Target, HK97 gp10 family phage protein (possibly one domain of it): MAADIDRIVVNTEKRMLLVMKQSLINAINEMQTPVGKGGKMRVDTGFLRASGQASLNGMPSGPSMKPKEGSFDWSSTQTEATIGSMQFGAVLHWAWTANYARYREAYDGFMYSTLQNWQQIVDKVVAEAKARFP
Binder, starting minibinder of 65 residues: MKKKLEEALEKLIKENPGKFYLSYFGSEDFLTEKEEKLIEKAWEILFKVFKELAKEEVKKVEKKE

Co-folded model of the target and the binder:
Amino acid sequence: MAADIDRIVVNTEKRMLLVMKQSLINAINEMQTPVGKGGKMRVDTGFLRASGQASLNGMPSGPSMKPKEGSFDWSSTQTEATIGSMQFGAVLHWAWTANYARYREAYDGFMYSTLQNWQQIVDKVVAEAKARFP
Amino acid sequence: MKKKLEEALEKLIKENPGKFYLSYFGSEDFLTEKEEKLIEKAWEILFKVFKELAKEEVKKVEKKE
């Protein structure tokens, strides 16, 4: 009896975590989607997009000004690893470290539009989670 | 069994909520009130889903007999 309740609670926690983690990953990927690929973030040098970082240990750190040299690209790999390590109750921070990020958001709306779409993002994840872990 | 399960799931949700913060880097790039409300709403939506998932687990126990 008590062992059955504990098992059900653990399974429910796993489902809640899955929904939270995948919803956050999908939202961040949407915010990071370039205009040319169906998103709203315009990409010039790529530095703004490359400056996006996730952290479970407070505000992300990174360059605020574009380095003179190098290529700028962003992969979801670090973000997915960071979010994948979240436990229930974790606090996720996301920031673009580029010092002009707010001005680009004011113009392009890549963050605002994604947050307005959050319900749809979560609903899709819930449907997928139910199909995979009934 | 059902009432104890419901109590355990409600406790789980209330004691360990996940949180998400979004900010721009730099001491002068705080979120606006509109952005903070969007983050709060996003969190409320996630909480609502957690409660629905818990209700579904309770229903599964009722149906298994």
């Amino acid at each position: 009896m008590a062992a059955d309740i504990d098992r059900i609670v653990v399974n429910t926690e796993k489902r809640m975590l899955l929904v939270m983690k995948q919803s956050l990953i999908n939202a961040i990927n949407e915010m990071q989607t370039p205009v040319g690929k169906g998103g709203k973030m315009r990409v010039d040098t790529g530095f703004l997009r490359a400056s996006g970082q996730a952290s479970l240990n407070g505000m992300p750190s990174g360059p605020s000004m574009k380095p003179k040299e190098g290529s700028f690209d962003w992969s979801s790999t670090q973000t997915e690893a960071t979010i994948g390590s979240m436990q229930f109750g974790a606090v996720l921070h996301w920031a673009w470290t580029a010092n002009y990020a707010r001005y680009r958001e004011a113009y392009d709306g890549f963050m605002y539009s994604t947050l307005q779409n959050w319900q749809q993002i979560v609903d899709k994840v819930v449907a997928e989670a139910k199909a995979r872990f009934p | 069994m059902k009432k104890k399960l419901e109590e355990a799931l409600e406790k789980l949700i209330k004691e360990n909520p996940g949180k998400f913060y979004l900010s721009y880097f730099g001491s002068e790039d705080f979120l606006t009130e509109k952005e903070e409300k969007l983050i709060e709403k996003a969190w409320e939506i996630l909480f609502k889903v957690f409660k629905e998932l818990a209700k579904e687990e309770v229903k599964k126990v009722e149906k298994k007999e």

The site on the target combines three surfaces. An N-terminal helix presents Ile5, Ile8, Val9, Thr12, Arg15 and Met16 and continues towards Met20, Leu24 and Met31. An exposed strand runs from Leu92 to Trp96. Later helices contribute Arg102, Glu105, Met111, Tyr112, Leu115, Trp118, Val122 and Lys130. Most of this surface is hydrophobic, with charges at its edges. The starting binder lays its first helix along the target's N-terminal helix, pairs its strand (Lys19 to Tyr24) with the target strand, and places its second helix against the later target helices. Both the structures and the verdicts on binding are computed, the latter from a predicted score for the interface; nothing here is measured. Each candidate is compared with the template, meaning the best design so far.

The first candidate carries L9F + L22F + E44K. In the starting binder, Leu9 on the first helix lies against target Val9 and Thr12, Leu22 on the strand sits among target Met31, Trp94 and Met111, and Glu44 on the second helix has no steady partner. Here L9F + L22F + E44K raises predicted binding, and all three mutations enter the template. Phe9 keeps its neighbours, Phe22 also reaches target Leu24 and Ile28, and Lys44 remains without a partner. The larger aromatic ring at 22 probably covers more hydrophobic surface, although the three effects cannot be separated.

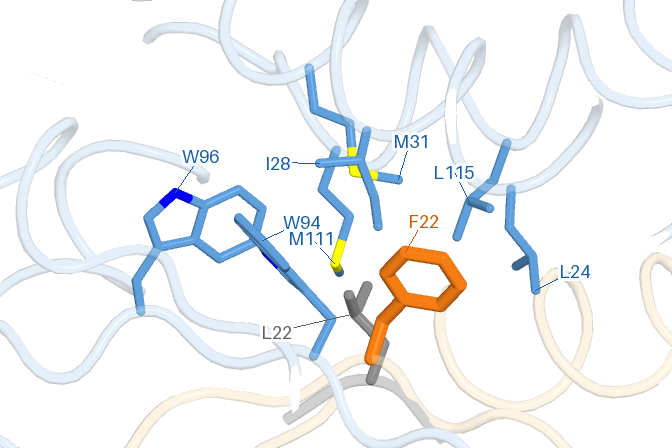
Close-up of L22F, with the old side chain in gray, the new one in orange and target residues including Leu24, Ile28, Met31, Trp94 and Met111 in blue. The close-ups each come from a single predicted structure, whose polar contacts are dashed; the text counts only contacts that most of the models share.

The next candidate is L53M. Leu53, on the second helix, rests on target Met16. For the L53M variant, the predicted strength of binding persists, more or less unchanged, and the template stays as it is. Met53 touches target Arg15 and Val19 as well as Met16, while Phe50 of the binder gives up Met20. Leucine and methionine are both hydrophobic and similar in size, which may be why the exchange matters little.

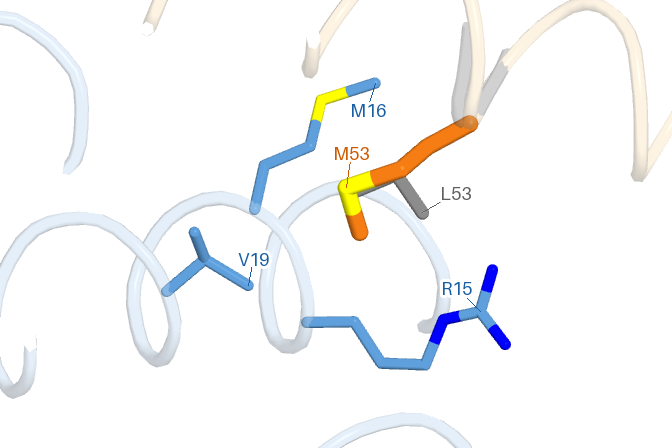
Close-up of L53M beside target Arg15, Met16 and Val19.

E35V follows. Glu35, near the start of the second helix, leans on target Met111 and lies close to target Glu105, which has the same charge. According to the structural model, E35V leaves predicted binding to the target about unaffected, so Glu35 is retained. Val35 rests on target Tyr112 instead, and the backbone of binder Phe30 loses its hydrogen bond to Arg102. Relief from the like charge may offset what is lost.

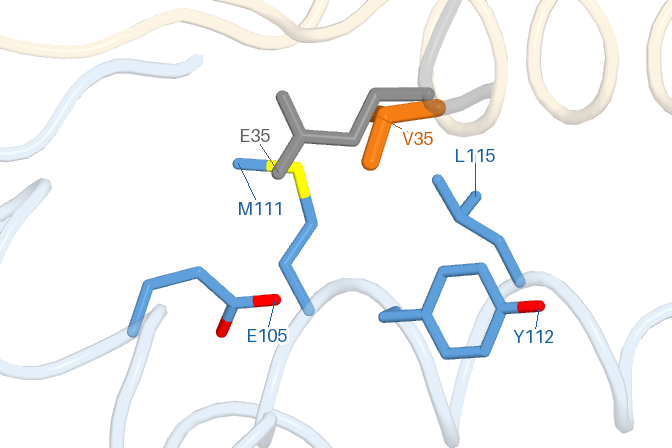
Close-up of E35V, with target Glu105, Met111, Tyr112 and Leu115.

Next comes A8I + F22Y + A54R. Ala8 only grazes target Val9, and Ala54 only grazes target Thr12 and Met16; Phe22 is surrounded by target Leu24, Ile28, Met31, Trp94 and Met111. A8I + F22Y + A54R vs. the template (predicted binding): advantage to the template, which is kept. Ile8 settles against Val9, but Tyr22 has only light contact with Leu92, Trp94 and Met111, and Arg54 hardly meets Thr12. The polar hydroxyl of tyrosine may suit this hydrophobic pocket poorly, though the other two mutations could also contribute.

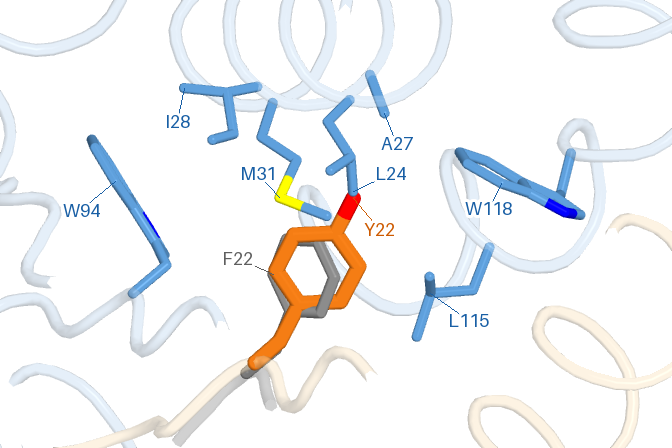
Close-up of F22Y among target residues including Leu24, Ile28, Met31, Trp94 and Met111.

The M1N + L5E + V49I candidate alters both helical faces. Met1 touches target Met1 and Ile5, Leu5 sits on target Ile8, and Val49 lightly meets target Val19, Val122 and Val126. The M1N + L5E + V49I variant is thought to leave this binder far less able to bind the target, and none of it is carried forward. Asn1 and Glu5 find no steady partner, Phe9 comes away from Val9 and Thr12, and Ile49 keeps the light contacts of valine. A likely reason is that polar and charged groups replace hydrophobic ones opposite Ile5 and Ile8.

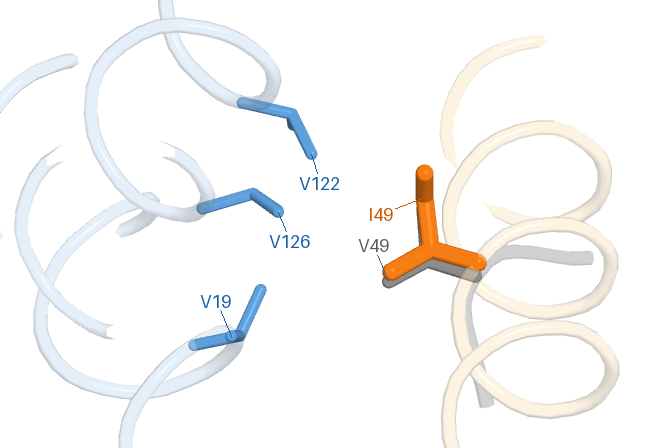
Close-up of V49I, with target Val19, Val122 and Val126.

F9L + I13V + F22L trims three hydrophobic side chains. Phe9 lies on target Val9 and Thr12, Ile13 on target Met16, and Phe22 in the pocket formed by Leu24, Ile28, Met31, Trp94 and Met111. Within the binder, the F9L + I13V + F22L change decreases its predicted affinity for the target, and the template stands. Leu9 and Val13 retain their neighbours; Leu22 loses Leu24 and Ile28 but gains Leu115. Smaller side chains probably bury less surface, though their shares of the loss are unknown.

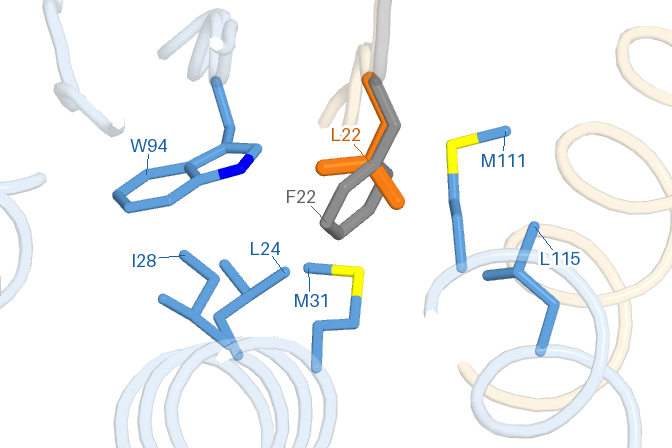
Close-up of F22L, with target Leu24, Ile28, Met31, Trp94, Met111 and Leu115.

The following candidate is K4Y + F20L + E56W. Lys4 lies along target Ile5, Phe20 on the strand touches target Leu24, Leu92 and Trp118, and Glu56 late in the second helix forms a salt bridge with target Lys130. Here K4Y + F20L + E56W lowers predicted binding, and the template is unchanged. Tyr4 still meets Ile5, Leu20 no longer reaches Trp118, and Trp56 rests on Lys130 without the salt bridge. The lost aromatic contact and the lost charge pair are both plausible causes.

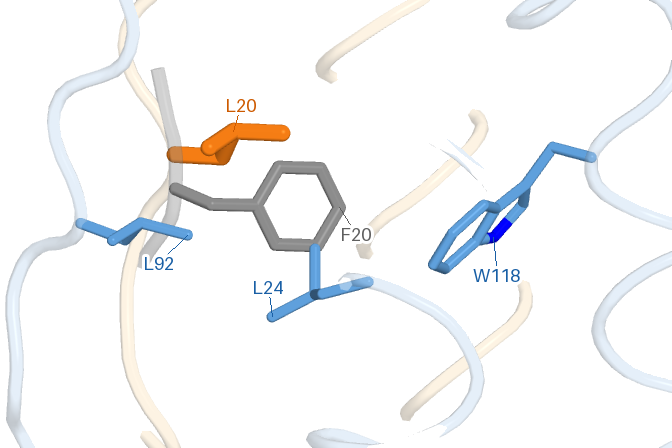
Close-up of F20L, with target Leu24, Leu92 and Trp118.

P17M + G18S + L38F comes next. In the loop before the strand, Pro17 brushes target Phe88 and Gly89, and Gly18 brushes Gly89 and Ala90; Leu38 on the second helix lies against target Tyr112, Leu115 and Gln116. For the P17M + G18S + L38F variant, the predicted strength of binding shrinks, so the template remains. Met17 now grazes only Gly89, the Ser18 side chain hydrogen-bonds to the backbone of Gly89, and Phe38 keeps the neighbours of leucine. These contacts do not explain the decline.

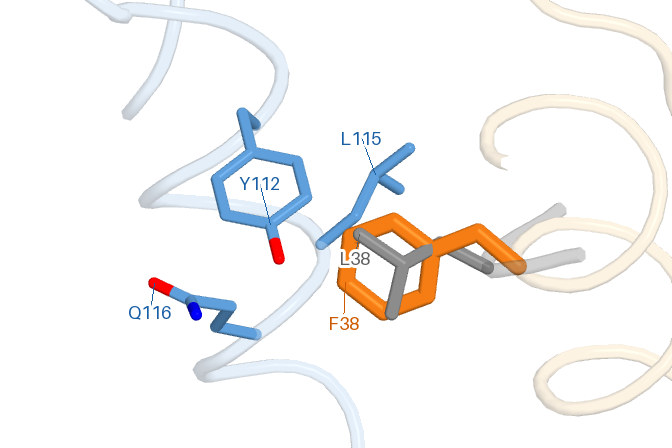
Close-up of L38F, with target Tyr112, Leu115 and Gln116.

A54L is tested alone. Ala54, on the second helix, has only slight contact with target Thr12 and Met16. According to the structural model, A54L decreases predicted binding to the target, and alanine is kept. Leu54 does sit firmly on Met16, but elsewhere binder Lys4 leaves Ile5, Phe30 leaves Arg102 and Phe50 leaves Met20. The extra bulk may cost more in neighbouring contacts than it earns.

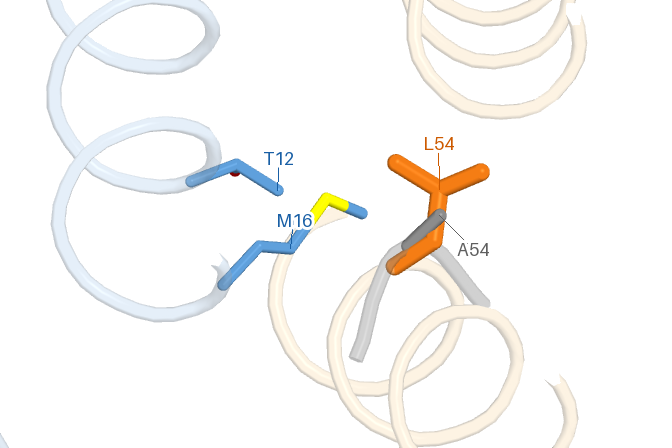
Close-up of A54L, with target Thr12 and Met16.

Y24L is also a single mutation. Tyr24, at the end of the strand, lies against target Trp96, Ala101, Arg102, Glu105 and Met111. Y24L vs. the template (predicted binding): advantage to the variant, and Leu24 joins the template. It keeps all those neighbours and adds Phe110, while binder Ser23 and Phe25 now reach target Met59; Phe30 loses its contacts with Arg102. A purely hydrophobic side chain probably suits this largely hydrophobic patch better than one with a hydroxyl.

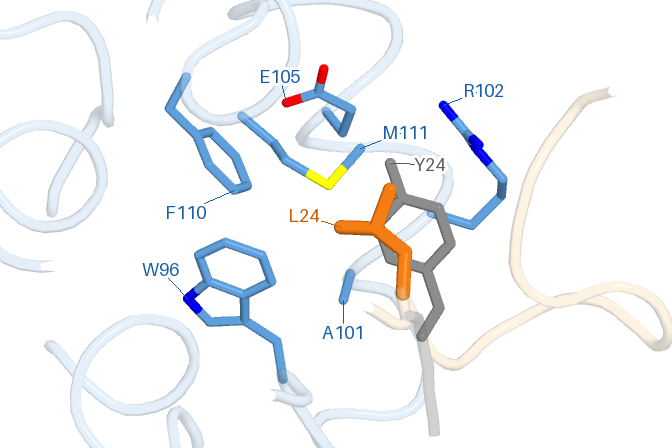
Close-up of Y24L, with target Trp96, Ala101, Arg102, Glu105, Phe110 and Met111.

Y21F + F25Y + E35R is built on that template. Tyr21 covers target Val91 and His93 while its backbone pairs with Leu92 and Trp94. Phe25 sits by target Met59, Ala95, Trp96 and Thr97, and Glu35 forms a salt bridge with target Arg102. The Y21F + F25Y + E35R variant is thought to leave this binder less able to bind the target, and it is set aside. Phe21 keeps its contacts, Tyr25 adds a side-chain hydrogen bond to the backbone of Pro60, and Arg35 exchanges the salt bridge for one with Glu105. The contacts offer no clear reason for the loss.

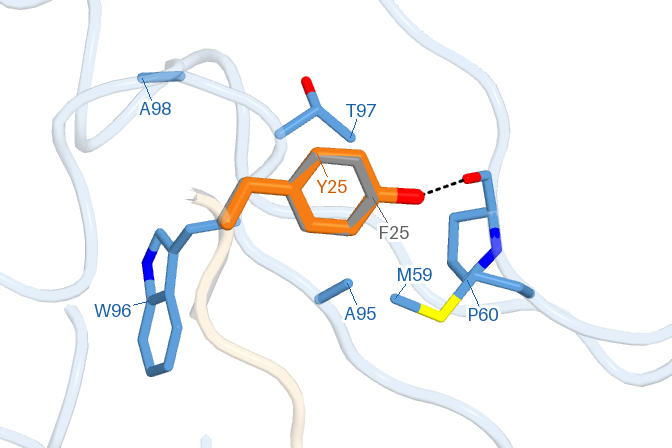
Close-up of F25Y, with target residues including Met59, Pro60, Ala95, Trp96 and Thr97.

The next candidate is K19L + L38D + E56W. Lys19 opens the strand, with backbone hydrogen bonds to target Ala90 and Leu92 and its side chain over Val91. Leu38 lies on Tyr112, Leu115 and Gln116, and Glu56 has salt bridges with Arg15 and Lys130. Within the binder, the K19L + L38D + E56W change decreases its predicted affinity for the target; the template persists. Leu19 loses the bond to Ala90, Asp38 merely skims its former neighbours, and Trp56 lies on Lys130 and Pro134. A charged group beside Leu115 and the missing salt bridges may both weigh against it.

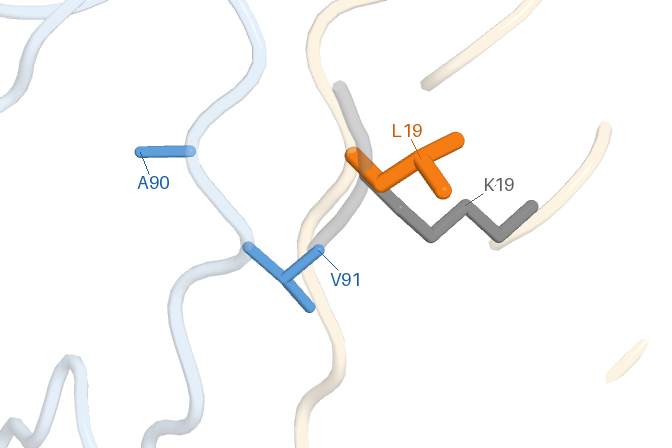
Close-up of K19L, with target Ala90 and Val91.

F25M + A42S + L53E follows. Phe25 sits by target Met59, Ala95, Trp96 and Thr97; Ala42 lies on Trp118, to which its backbone hydrogen-bonds; Leu53 touches Arg15 and Met16. Here F25M + A42S + L53E lowers predicted binding, and nothing is adopted. Met25 loses Ala95, Ser42 keeps both interactions with Trp118, and Glu53 forms salt bridges with Arg15 and Lys130 but leaves Met16. The new charge pairs perhaps fail to repay the lost hydrophobic contact.

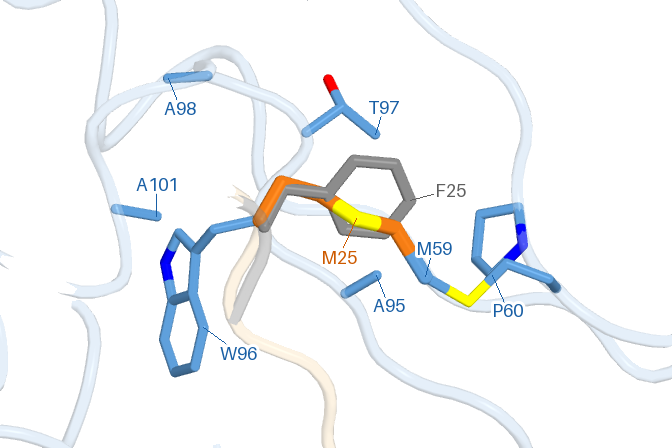
Close-up of F25M, with target residues including Met59, Ala95, Trp96 and Thr97.

E28I changes a loop residue, Glu28, that has no steady partner on the target. For the E28I variant, the predicted strength of binding persists at about the same level, and the template keeps Glu28. Ile28 just grazes target Arg102 and Tyr103, while binder Ser27 gains a hydrogen bond to Tyr103 and Ile13 loses Met16. A position with so little contact probably has little influence.

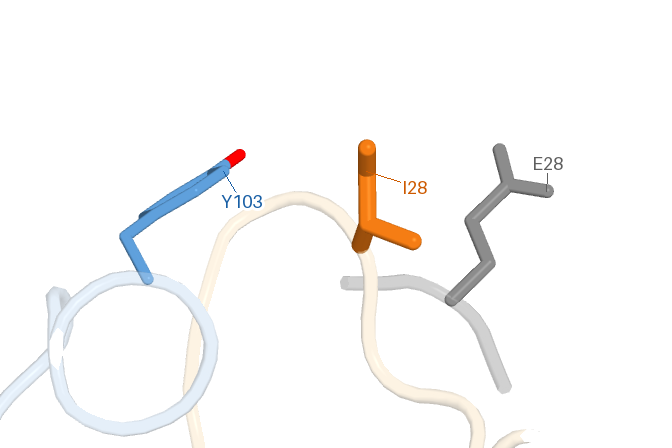
Close-up of E28I near target Tyr103, with the old binder laid onto the new pose.

The G18P + K34E + I45T candidate touches a loop and the second helix. Gly18 brushes target Gly89 and Ala90, Lys34 lies against target Tyr112, and Ile45 sits on target Trp118, Gln119 and Val122. According to the structural model, G18P + K34E + I45T increases predicted binding to the target, and all three mutations enter the template. Pro18 rests on Met20, Glu34 adds a hydrogen bond to Tyr112, and Thr45 keeps the neighbours of isoleucine, although Lys19 loses its backbone bonds to the target strand. The contacts at 18 and 34 are plausible sources of the gain, but no variant separates them.

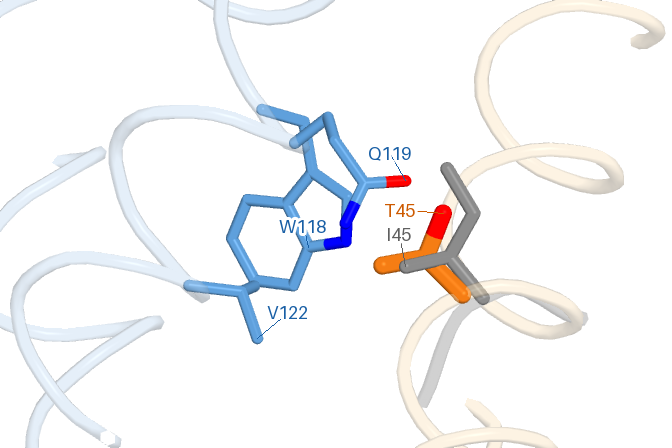
Close-up of I45T, with target Trp118, Gln119 and Val122.

P18F + Y21W + L24W introduces three large aromatic side chains. Pro18 touches target Met20, Tyr21 covers Val91 and His93, and Leu24 lies among Trp96, Ala101, Arg102, Glu105, Phe110 and Met111. P18F + Y21W + L24W vs. the template (predicted binding): a large advantage to the template, which is retained. Phe18 adds Gly89, Trp21 loses Val91, and Trp24 keeps the neighbours of leucine; binder Ile13 leaves Met16. The added bulk may be hard to accommodate, but which position suffers most is unclear.

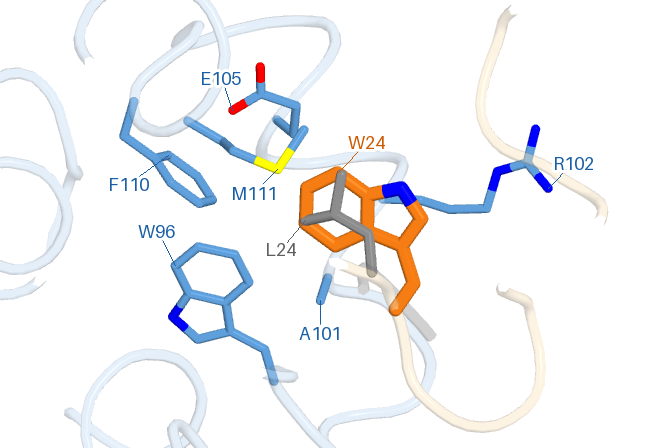
Close-up of L24W, with target Trp96, Ala101, Arg102, Glu105, Phe110 and Met111.

F20S isolates one strand position. Phe20 rests on target Leu24, Leu92 and Trp118. The F20S variant is thought to leave this binder far less able to bind the target, and phenylalanine stays. Ser20 only skims Leu24, Val91 and Leu92; nearby, Pro18 leaves Met20 and Phe22 leaves Ile28. A small polar side chain probably cannot replace the hydrophobic cover that the aromatic ring gives.

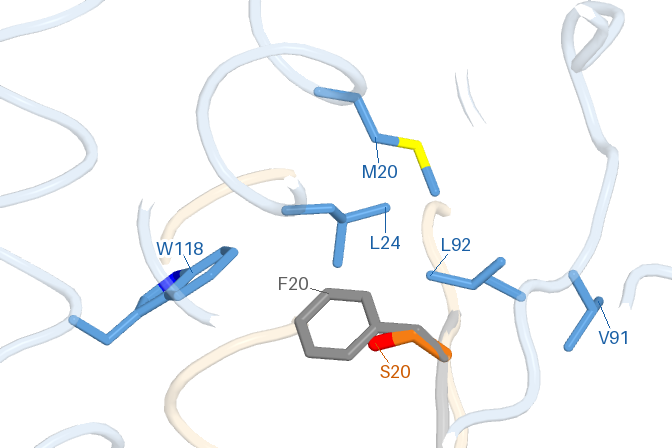
Close-up of F20S, with target residues including Leu24, Val91, Leu92 and Trp118.

F20K + G26Q + E35Q returns to that position. Phe20 has the contacts just described, Gly26 in the loop after the strand grazes target Asn99 and Arg102, and Glu35 has its salt bridge with Arg102 and lies on Met111 and Tyr112. Within the binder, the F20K + G26Q + E35Q change greatly decreases its predicted affinity for the target, and the template is unchanged. The modelled pose shifts: Lys20 grazes Gly89, Ala90 and Val91, Gln26 rests on Arg102, and Gln35 keeps only Met111. A charged side chain in place of Phe20 is a likely contributor, with the other two mutations confounded.

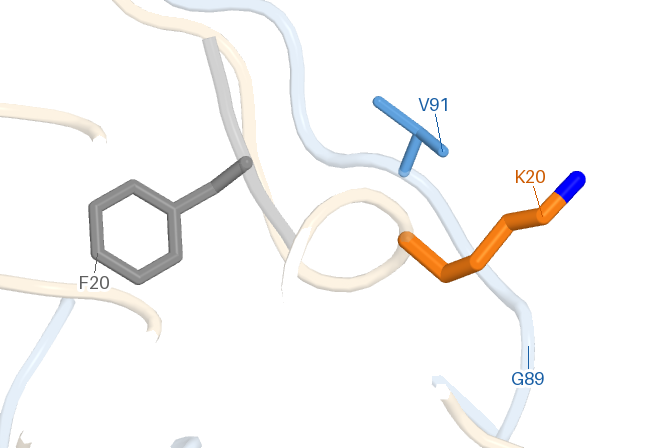
Close-up of F20K, with target Gly89 and Val91 and the old binder laid onto the new pose.

The overall best design is therefore the template formed by G18P + K34E + I45T, which also carries L9F, L22F, E44K and Y24L. It is predicted to bind far better than the starting binder.
Final binder: MKKKLEEAFEKLIKENPPKFYFSLFGSEDFLTEEEEKLIEKAWKTLFKVFKELAKEEVKKVEKKE

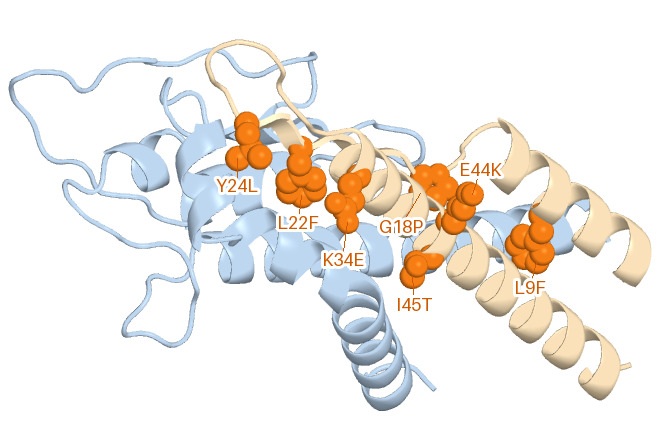
The whole final complex, with the target in pale blue, the binder in pale orange and the side chains that differ from the start as orange spheres.

Taken together, the predictions favor a binder whose strand is hydrophobic where it faces the target. Position 20 carries the clearest requirement: phenylalanine sits against target Leu24, Leu92 and Trp118, serine alone is greatly disfavored, and leucine and lysine appear only in weaker combinations. Position 22 seems to want phenylalanine in the pocket around Ile28, Met31 and Met111, since leucine and tyrosine both accompany losses. At 24, leucine is favored over tyrosine in a direct test, while tryptophan occurs only in a much weaker combination.

The first helix appears to need hydrophobic side chains at 1, 5 and 9 facing target Ile5, Ile8 and Val9, although these positions are never tested singly. On the second helix, the predictions favor a small alanine at 54, leucine or methionine at 53, and leucine at 38. Glutamate at 56, near target Arg15 and Lys130, is better supported than tryptophan, which appears only in losing combinations. Proline at 18, glutamate at 34 and threonine at 45 are favored as a set, so their separate merits remain open.

Some positions are forgiving: valine is tolerated at 35 despite the lost salt bridge, and isoleucine at 28. What the predictions advise against is polar or charged side chains in the hydrophobic core of the interface, and extra bulk where the fit is already close. More contacts alone are no guarantee, since several candidates gain them and still fall behind.